User: The target is a stress-response A/B barrel domain-containing protein from Chryseobacterium: MKKKKVYFHYLLFWLRKDLSEAEVKEFENFFEGLKKLPYQKNLRYGKPANSSPRAVLDNTFTYNASMEFDSLEELEAYGQLPEHLALVQKYKPFFEKMMVHDTVYN

The starting minibinder is: MPELTPEEAARAAALLRENFPDFAREIARRRTRAGKRAVLRKYRRLAKRRLSPEDQQALAQFFDDNGPAFFGYHI

The predicted pose of the binder on its target:
Amino acid sequence: MKKKKVYFHYLLFWLRKDLSEAEVKEFENFFEGLKKLPYQKNLRYGKPANSSPRAVLDNTFTYNASMEFDSLEELEAYGQLPEHLALVQKYKPFFEKMMVHDTVYN
Amino acid sequence: MPELTPEEAARAAALLRENFPDFAREIARRRTRAGKRAVLRKYRRLAKRRLSPEDQQALAQFFDDNGPAFFGYHI
């Protein structure tokens, strides 16, 4: 049985500080929209867990999102999906900073 | 600044998916800016030939609004 690589797409979002609680909650519709797109699997999103503070913990993000891909080709095609671009255009005004980590697991 | 509203962009995106389902894979496979530009030219021509004037114009504007994203800005 061959072990397939998993491509893990991991994102952190820092939303604008001047957003209301309702606007912060509205940002979740960005992720709900992304869940409907092809190629990605197991999309999850959430807020900081507030685990015990420590020097290496970044607890400053507003939302994390993650998802998996069967191949790098599909991860890159996902980024170029017209519906993905349209969702990004709609929700880009909500965040002031974002960070992406793409990792391959064995 | 995009010319399309979010709702218009979503409609244009759906048109692309419905009429040109291979677009995202094709443009992602091209590793150079020149290659990606060639894919965009191909699909602009196909849209002009195959779609109503209104739908062709919507797709053309979507491509204009999202030009930088196709060349390396995507999340």

Where do they meet?

Expert: Mostly along the target's helices. Binder Ala13, Leu16, Phe23 and Phe62 surround target Pro82, while binder Arg17, Arg25 and Arg31 pair with target glutamates. All structures here, and all gains, losses and neutral effects, are computed rather than measured. Each trial mutates the best binder so far, called the reference.

User: What do Leu4Asp and Phe70Tyr do?

Expert: Predicted affinity decreases sharply. Binder loop position 4 loses its backbone hydrogen bond to target Gln89. In helix 4, Tyr70 still touches target Leu85 but loses the backbone bond to target Gln80. Either loss could matter.

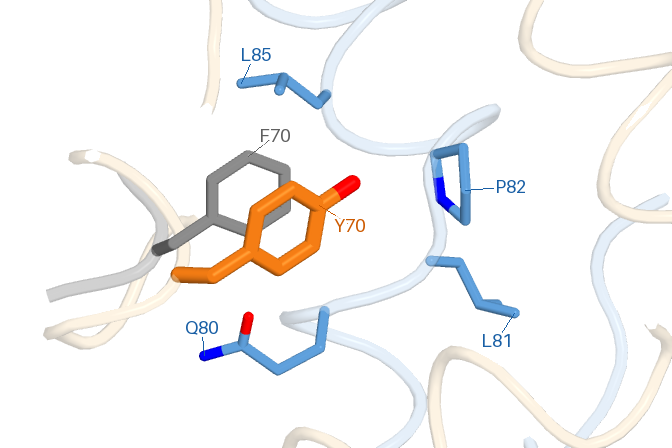
Phe70Tyr, old side chain gray and new orange, with target Gln80, Leu81, Pro82 and Leu85 in blue. Throughout, dashed lines are the polar contacts of just the one model drawn; the text follows the consensus of the predictions, so the two can differ.

User: How about Ala13Lys with Phe23Asn?

Expert: The pair is predicted to be very harmful. Both original residues, in helices 1 and 2, lie against target Pro82, and the variant cannot be placed reliably on the target.

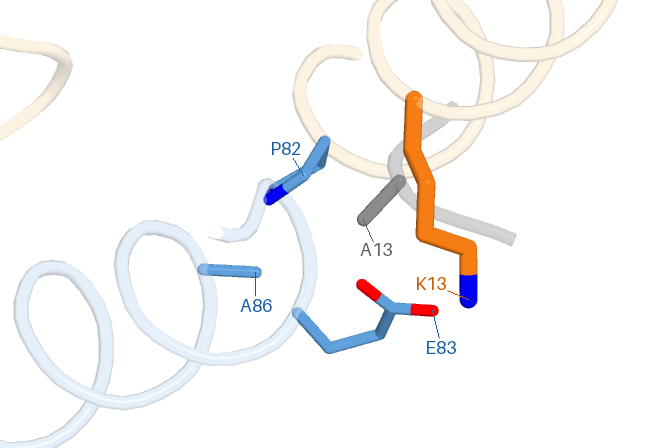
Ala13Lys beside target Pro82, Glu83 and Ala86.

User: And Ala13Lys alone?

Expert: It suffices for a large decrease in predicted affinity, again without a dependable pose. Alanine nestles against target Pro82 and Glu83, probably leaving too little room for lysine despite the nearby negative charge.

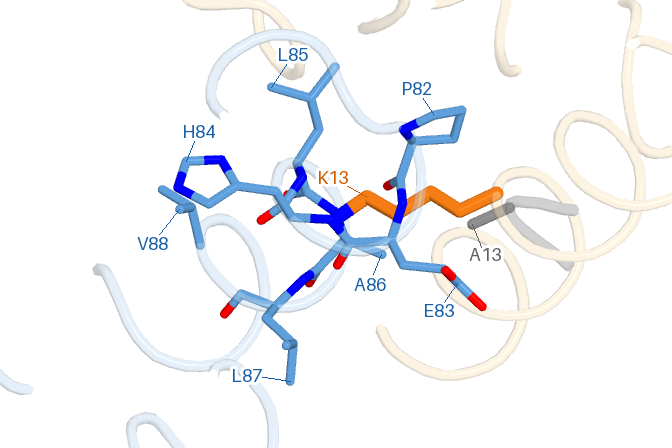
Ala13Lys overlaid on the reference pose, with target residues Pro82 through Val88.

User: What about Ala10Gly and Tyr73Arg?

Expert: Predicted affinity decreases. Binder position 10 still grazes target Ala86, but loop residue Arg73 loses tyrosine's faint contact with target Lys92, and binder Pro2 leaves target Gln89. Glycine might also loosen helix 1.

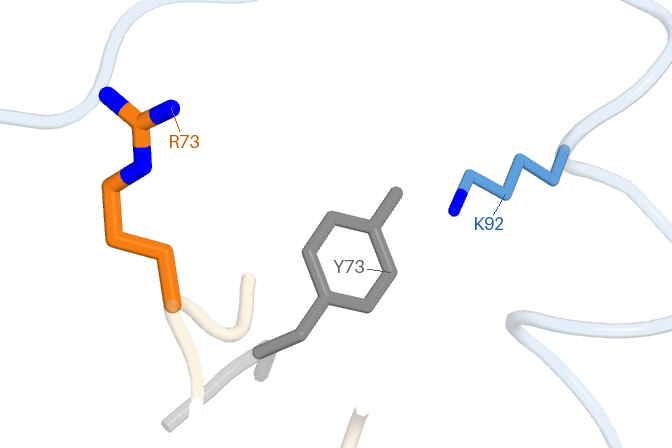
Tyr73Arg near target Lys92.

User: What follows from Arg31Lys and Ala47Ile?

Expert: Predicted affinity increases, making this the reference. Loop residue Lys31 preserves the salt bridge to target Glu76, while position 47 in helix 3 stays off the interface. Binder Ala69 gains a backbone hydrogen bond to target Gln80, but other contacts disappear, so the cause is unclear.

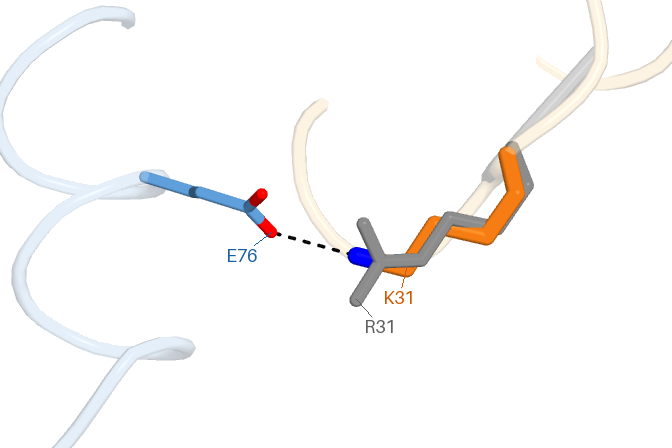
Arg31Lys beside target Glu76.

User: How does Pro68Glu fare?

Expert: It is predicted to be harmful. Neither residue at this helix 4 position steadily touches the target, yet binder Leu4 and Ala69 lose backbone hydrogen bonds to it. Proline may help shape the neighboring backbone.

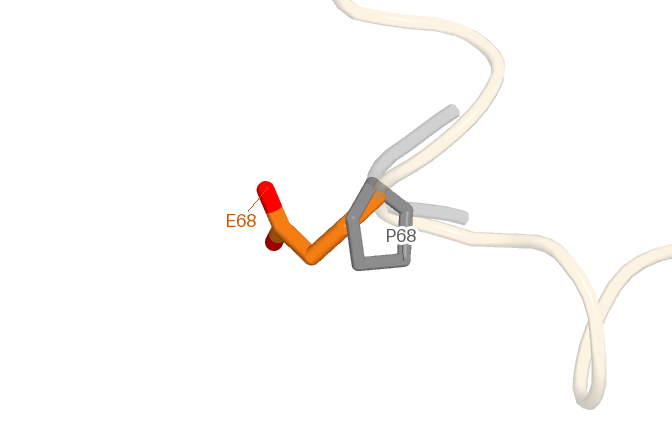
Pro68Glu, with no target residue close enough to draw.

User: And Phe70Ile?

Expert: This mutation is predicted to be helpful and joins the reference. Isoleucine retains the backbone bond to target Gln80 and the packing against target Leu85. Binder Phe62 now reaches target Ala86, and binder Asp65 hydrogen-bonds to target Gln89, suggesting that a smaller hydrophobic side chain lets helix 4 settle better.

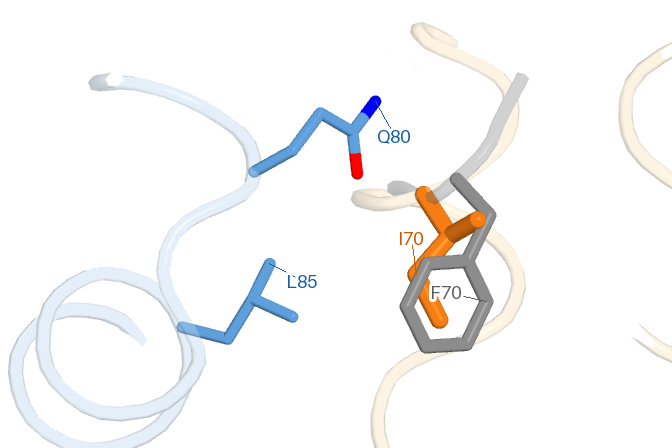
Phe70Ile with target Gln80 and Leu85.

User: What does Phe62Trp do?

Expert: Predicted affinity decreases greatly. In helix 4, phenylalanine spans target Pro82, Leu85 and Ala86; tryptophan keeps only the first two. Binder Asp65 and Asn66 lose their hydrogen bonds to target Gln89, as though the larger ring displaces the helix.

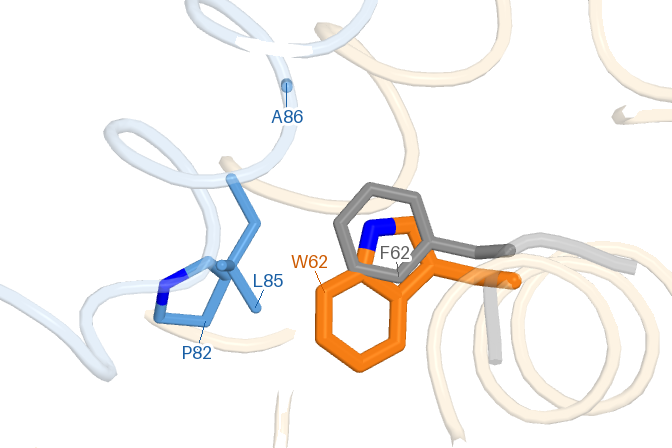
Phe62Trp with target Pro82, Leu85 and Ala86.

User: What about Ala28Arg?

Expert: It is predicted to be very harmful, and no trustworthy pose emerges. Alanine in helix 2 sits against target Glu76 and Ala77, where arginine is probably too bulky.

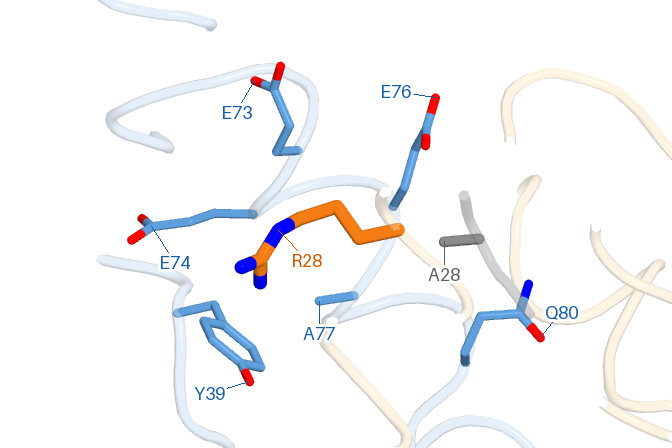
Ala28Arg amid target Tyr39, Glu73, Glu74, Glu76, Ala77 and Gln80.

User: And Arg17Glu with Ala28Met?

Expert: There is a large decrease in predicted affinity. Position 17 in helix 1 loses its salt bridge to target Glu83 and now carries a like charge. Binder Met28 keeps alanine's contacts and adds target Gln80, but binder Ile70 loses its backbone bond there. Repulsion and crowding are both plausible.

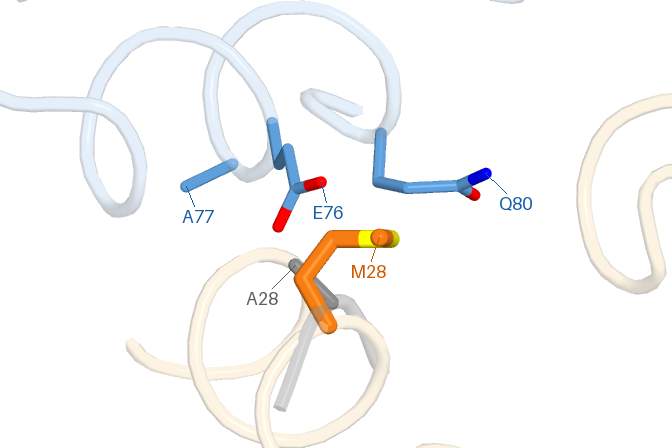
Ala28Met with target Glu76, Ala77 and Gln80.

User: How do Asn19His and Ile70Phe fare?

Expert: Together they are predicted to be strongly harmful. Position 19 in helix 1 has no lasting target contact either way. With phenylalanine restored, binder Asp65 and Asn66 lose their hydrogen bonds to target Gln89, consistent with the earlier preference for isoleucine.

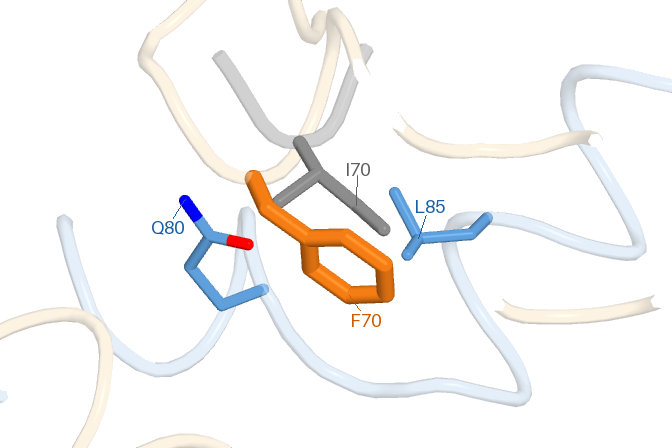
Ile70Phe beside target Gln80 and Leu85.

User: What happens with Ala9Gly and Arg17Thr?

Expert: Predicted affinity increases, and both helix 1 mutations enter the reference. Thr17 still rests against target Glu83, replacing the salt bridge with a hydrogen bond, while Gly9 only brushes target Ala86. Binder Pro2 and Asn66 gain packing against target Gln89. Smaller residues may permit a closer fit, though neither mutation is tested alone.

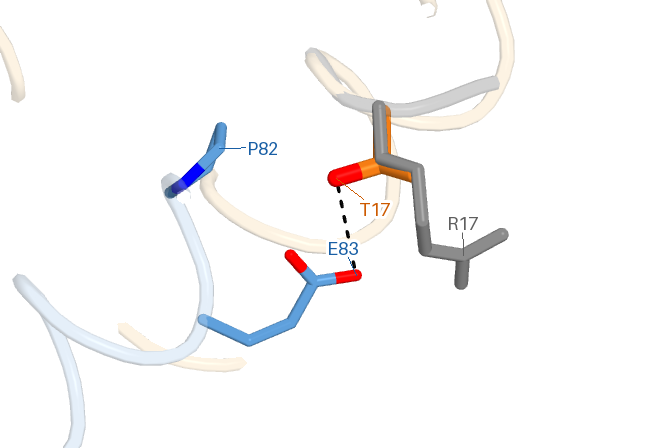
Arg17Thr with target Pro82 and Glu83.

User: And Arg49Glu?

Expert: It is predicted to be harmless but brings no gain, so the reference stands. This helix 3 position lies outside the interface, which probably explains why it tolerates charge reversal.

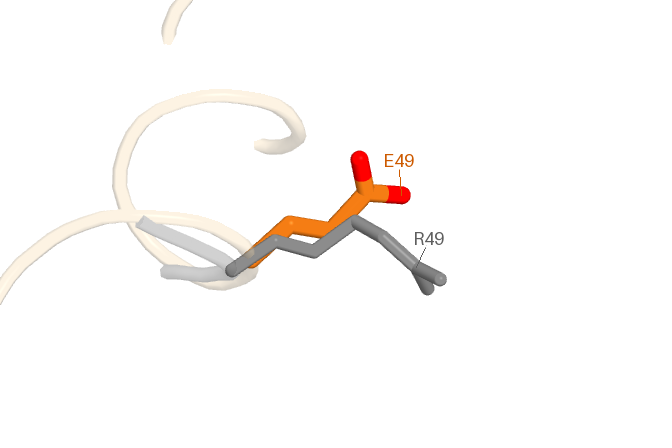
Arg49Glu, with no target residue in drawing range.

User: What about Phe62Met and Ile70Ala?

Expert: Predicted affinity decreases steeply. Both positions give up firm packing against target Leu85, the binder shifts, and its Arg25 loses a hydrogen bond to target Tyr39. Helix 4 likely needs more hydrophobic bulk here.

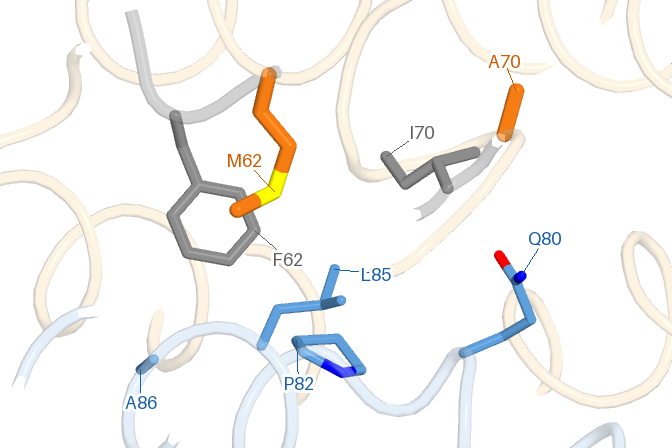
Phe62Met and Ile70Ala with target Gln80, Pro82, Leu85 and Ala86.

User: And Phe62Met with Gly9Asp?

Expert: This pair is also predicted to be very harmful. Binder Asp9 only skims target Ala86 and Gln89, while binder Met62 grazes target Pro82 and leaves target Leu85. Flexible methionine seems a poor substitute for the ring, although aspartate may contribute.

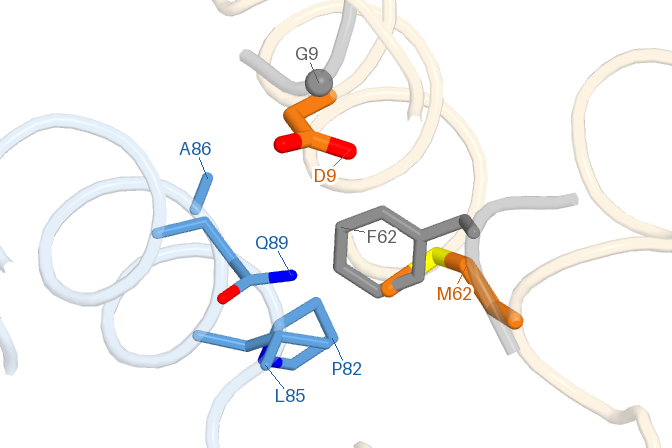
Phe62Met and Gly9Asp with target Pro82, Leu85, Ala86 and Gln89.

User: What does Asp64Ala do?

Expert: Predicted affinity is essentially unchanged, and the reference keeps aspartate. Although helix 4 engages the target, neither side chain at this position does so consistently.

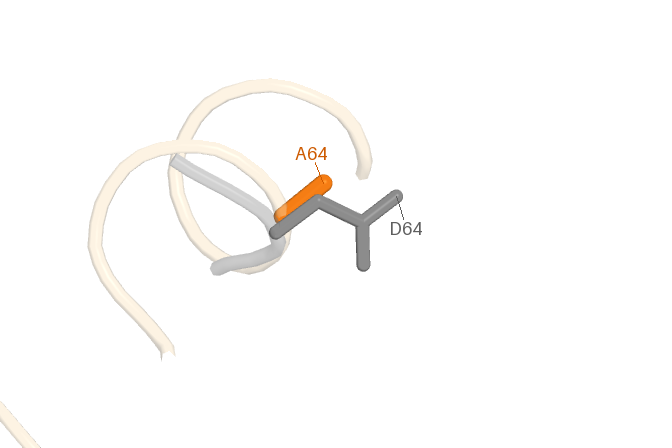
Asp64Ala, with no target residue near enough to show.

User: How does Ala28Arg fare on the current reference?

Expert: Again, predicted affinity decreases sharply. This time arginine is modelled against target Glu73, Glu76 and Ala77, with a salt bridge to Glu76, while binder Ile75 loses target Phe95. The contacts do not readily explain so large a drop; accommodating the bulk may cost more than the bridge returns.

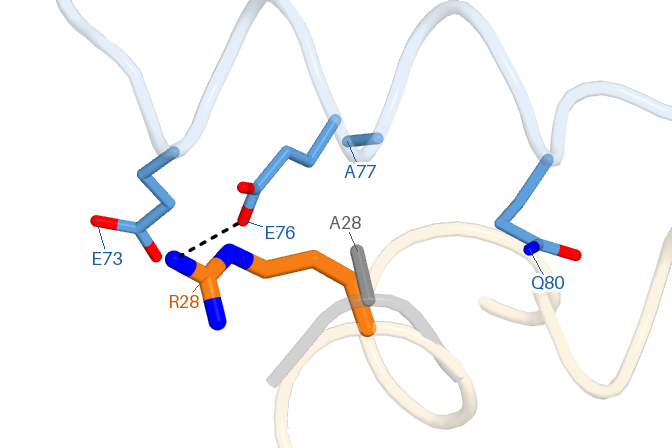
Ala28Arg with target Glu73, Glu76, Ala77 and Gln80.

User: What about Leu16Phe and Phe62Leu?

Expert: The swap is predicted to be highly harmful. Phe16 in helix 1 maintains contact with target Pro82, but binder Leu62 scarcely reaches that proline and loses target Leu85. Hydrogen bonds to target Gln89 also vanish. A ring at 16 apparently cannot replace one at 62.

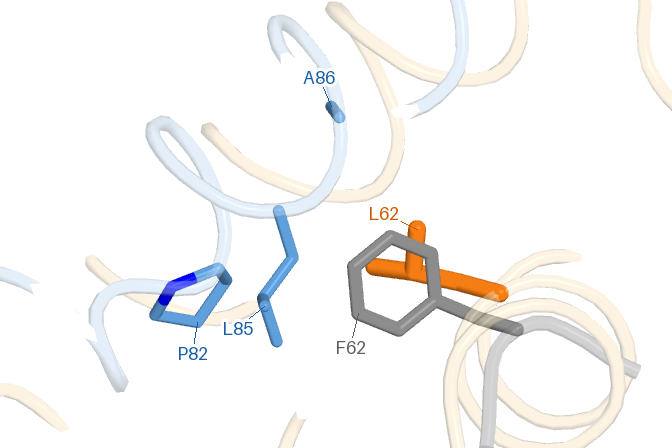
Phe62Leu with target Pro82, Leu85 and Ala86.

User: And Ala13Lys with Ile75Tyr?

Expert: Predicted affinity decreases greatly, leaving the pose uncertain. The binder's terminal Ile75 normally lies against target Val88, Lys92, Phe95 and Met98. Since Ala13Lys alone has a similar effect, this trial says little about tyrosine.

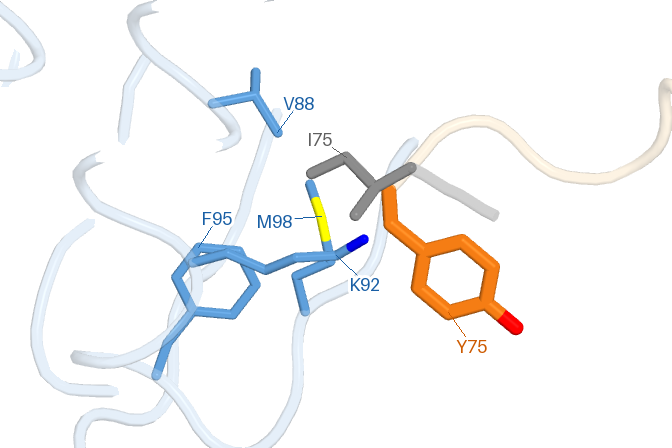
Ile75Tyr overlaid on the reference pose, with target Val88, Lys92, Phe95 and Met98.

User: Which design is best overall?

Expert: The one carrying Ala9Gly, Arg17Thr, Arg31Lys, Ala47Ile and Phe70Ile, whose predicted affinity is far above the start's.

Its sequence is: MPELTPEEGARAAALLTENFPDFAREIARRKTRAGKRAVLRKYRRLIKRRLSPEDQQALAQFFDDNGPAIFGYHI

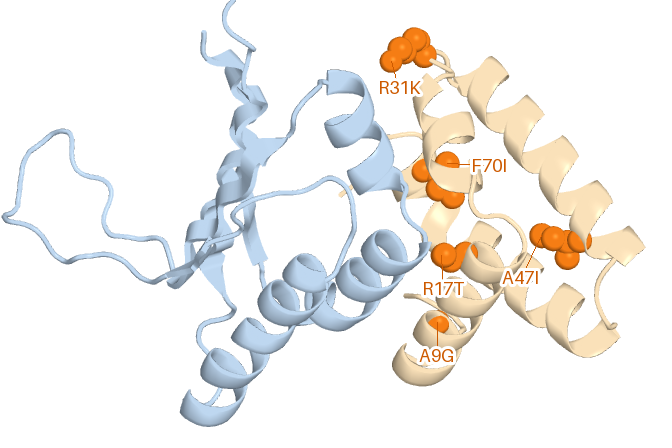
The final complex, target pale blue and binder pale orange, with side chains that differ from the start as orange spheres.

User: What does this target want from a binder?

Expert: The predictions favor a closely fitted hydrophobic surface around target Pro82 and Leu85: small Ala13, aromatic Phe62 and branched Ile70, supported by binder Leu16 and Phe23. They also favor alanine at binder position 28, against target Glu76 and Ala77. Binder Ile75 covers a further, largely hydrophobic patch.

Polar contacts surround this core in the best model. Binder Thr17 hydrogen-bonds to target Glu83, binder Arg25 and Lys31 pair with target Glu74 and Glu76, and binder Asp65 and Asn66 hydrogen-bond to target Gln89.

The predictions argue against long, charged side chains at binder positions 13 and 28, even with opposite charges nearby, and against tryptophan at 62. On the evidence of paired mutations only, they also disfavor methionine or leucine at 62, alanine or tyrosine at 70, and glutamate at 17.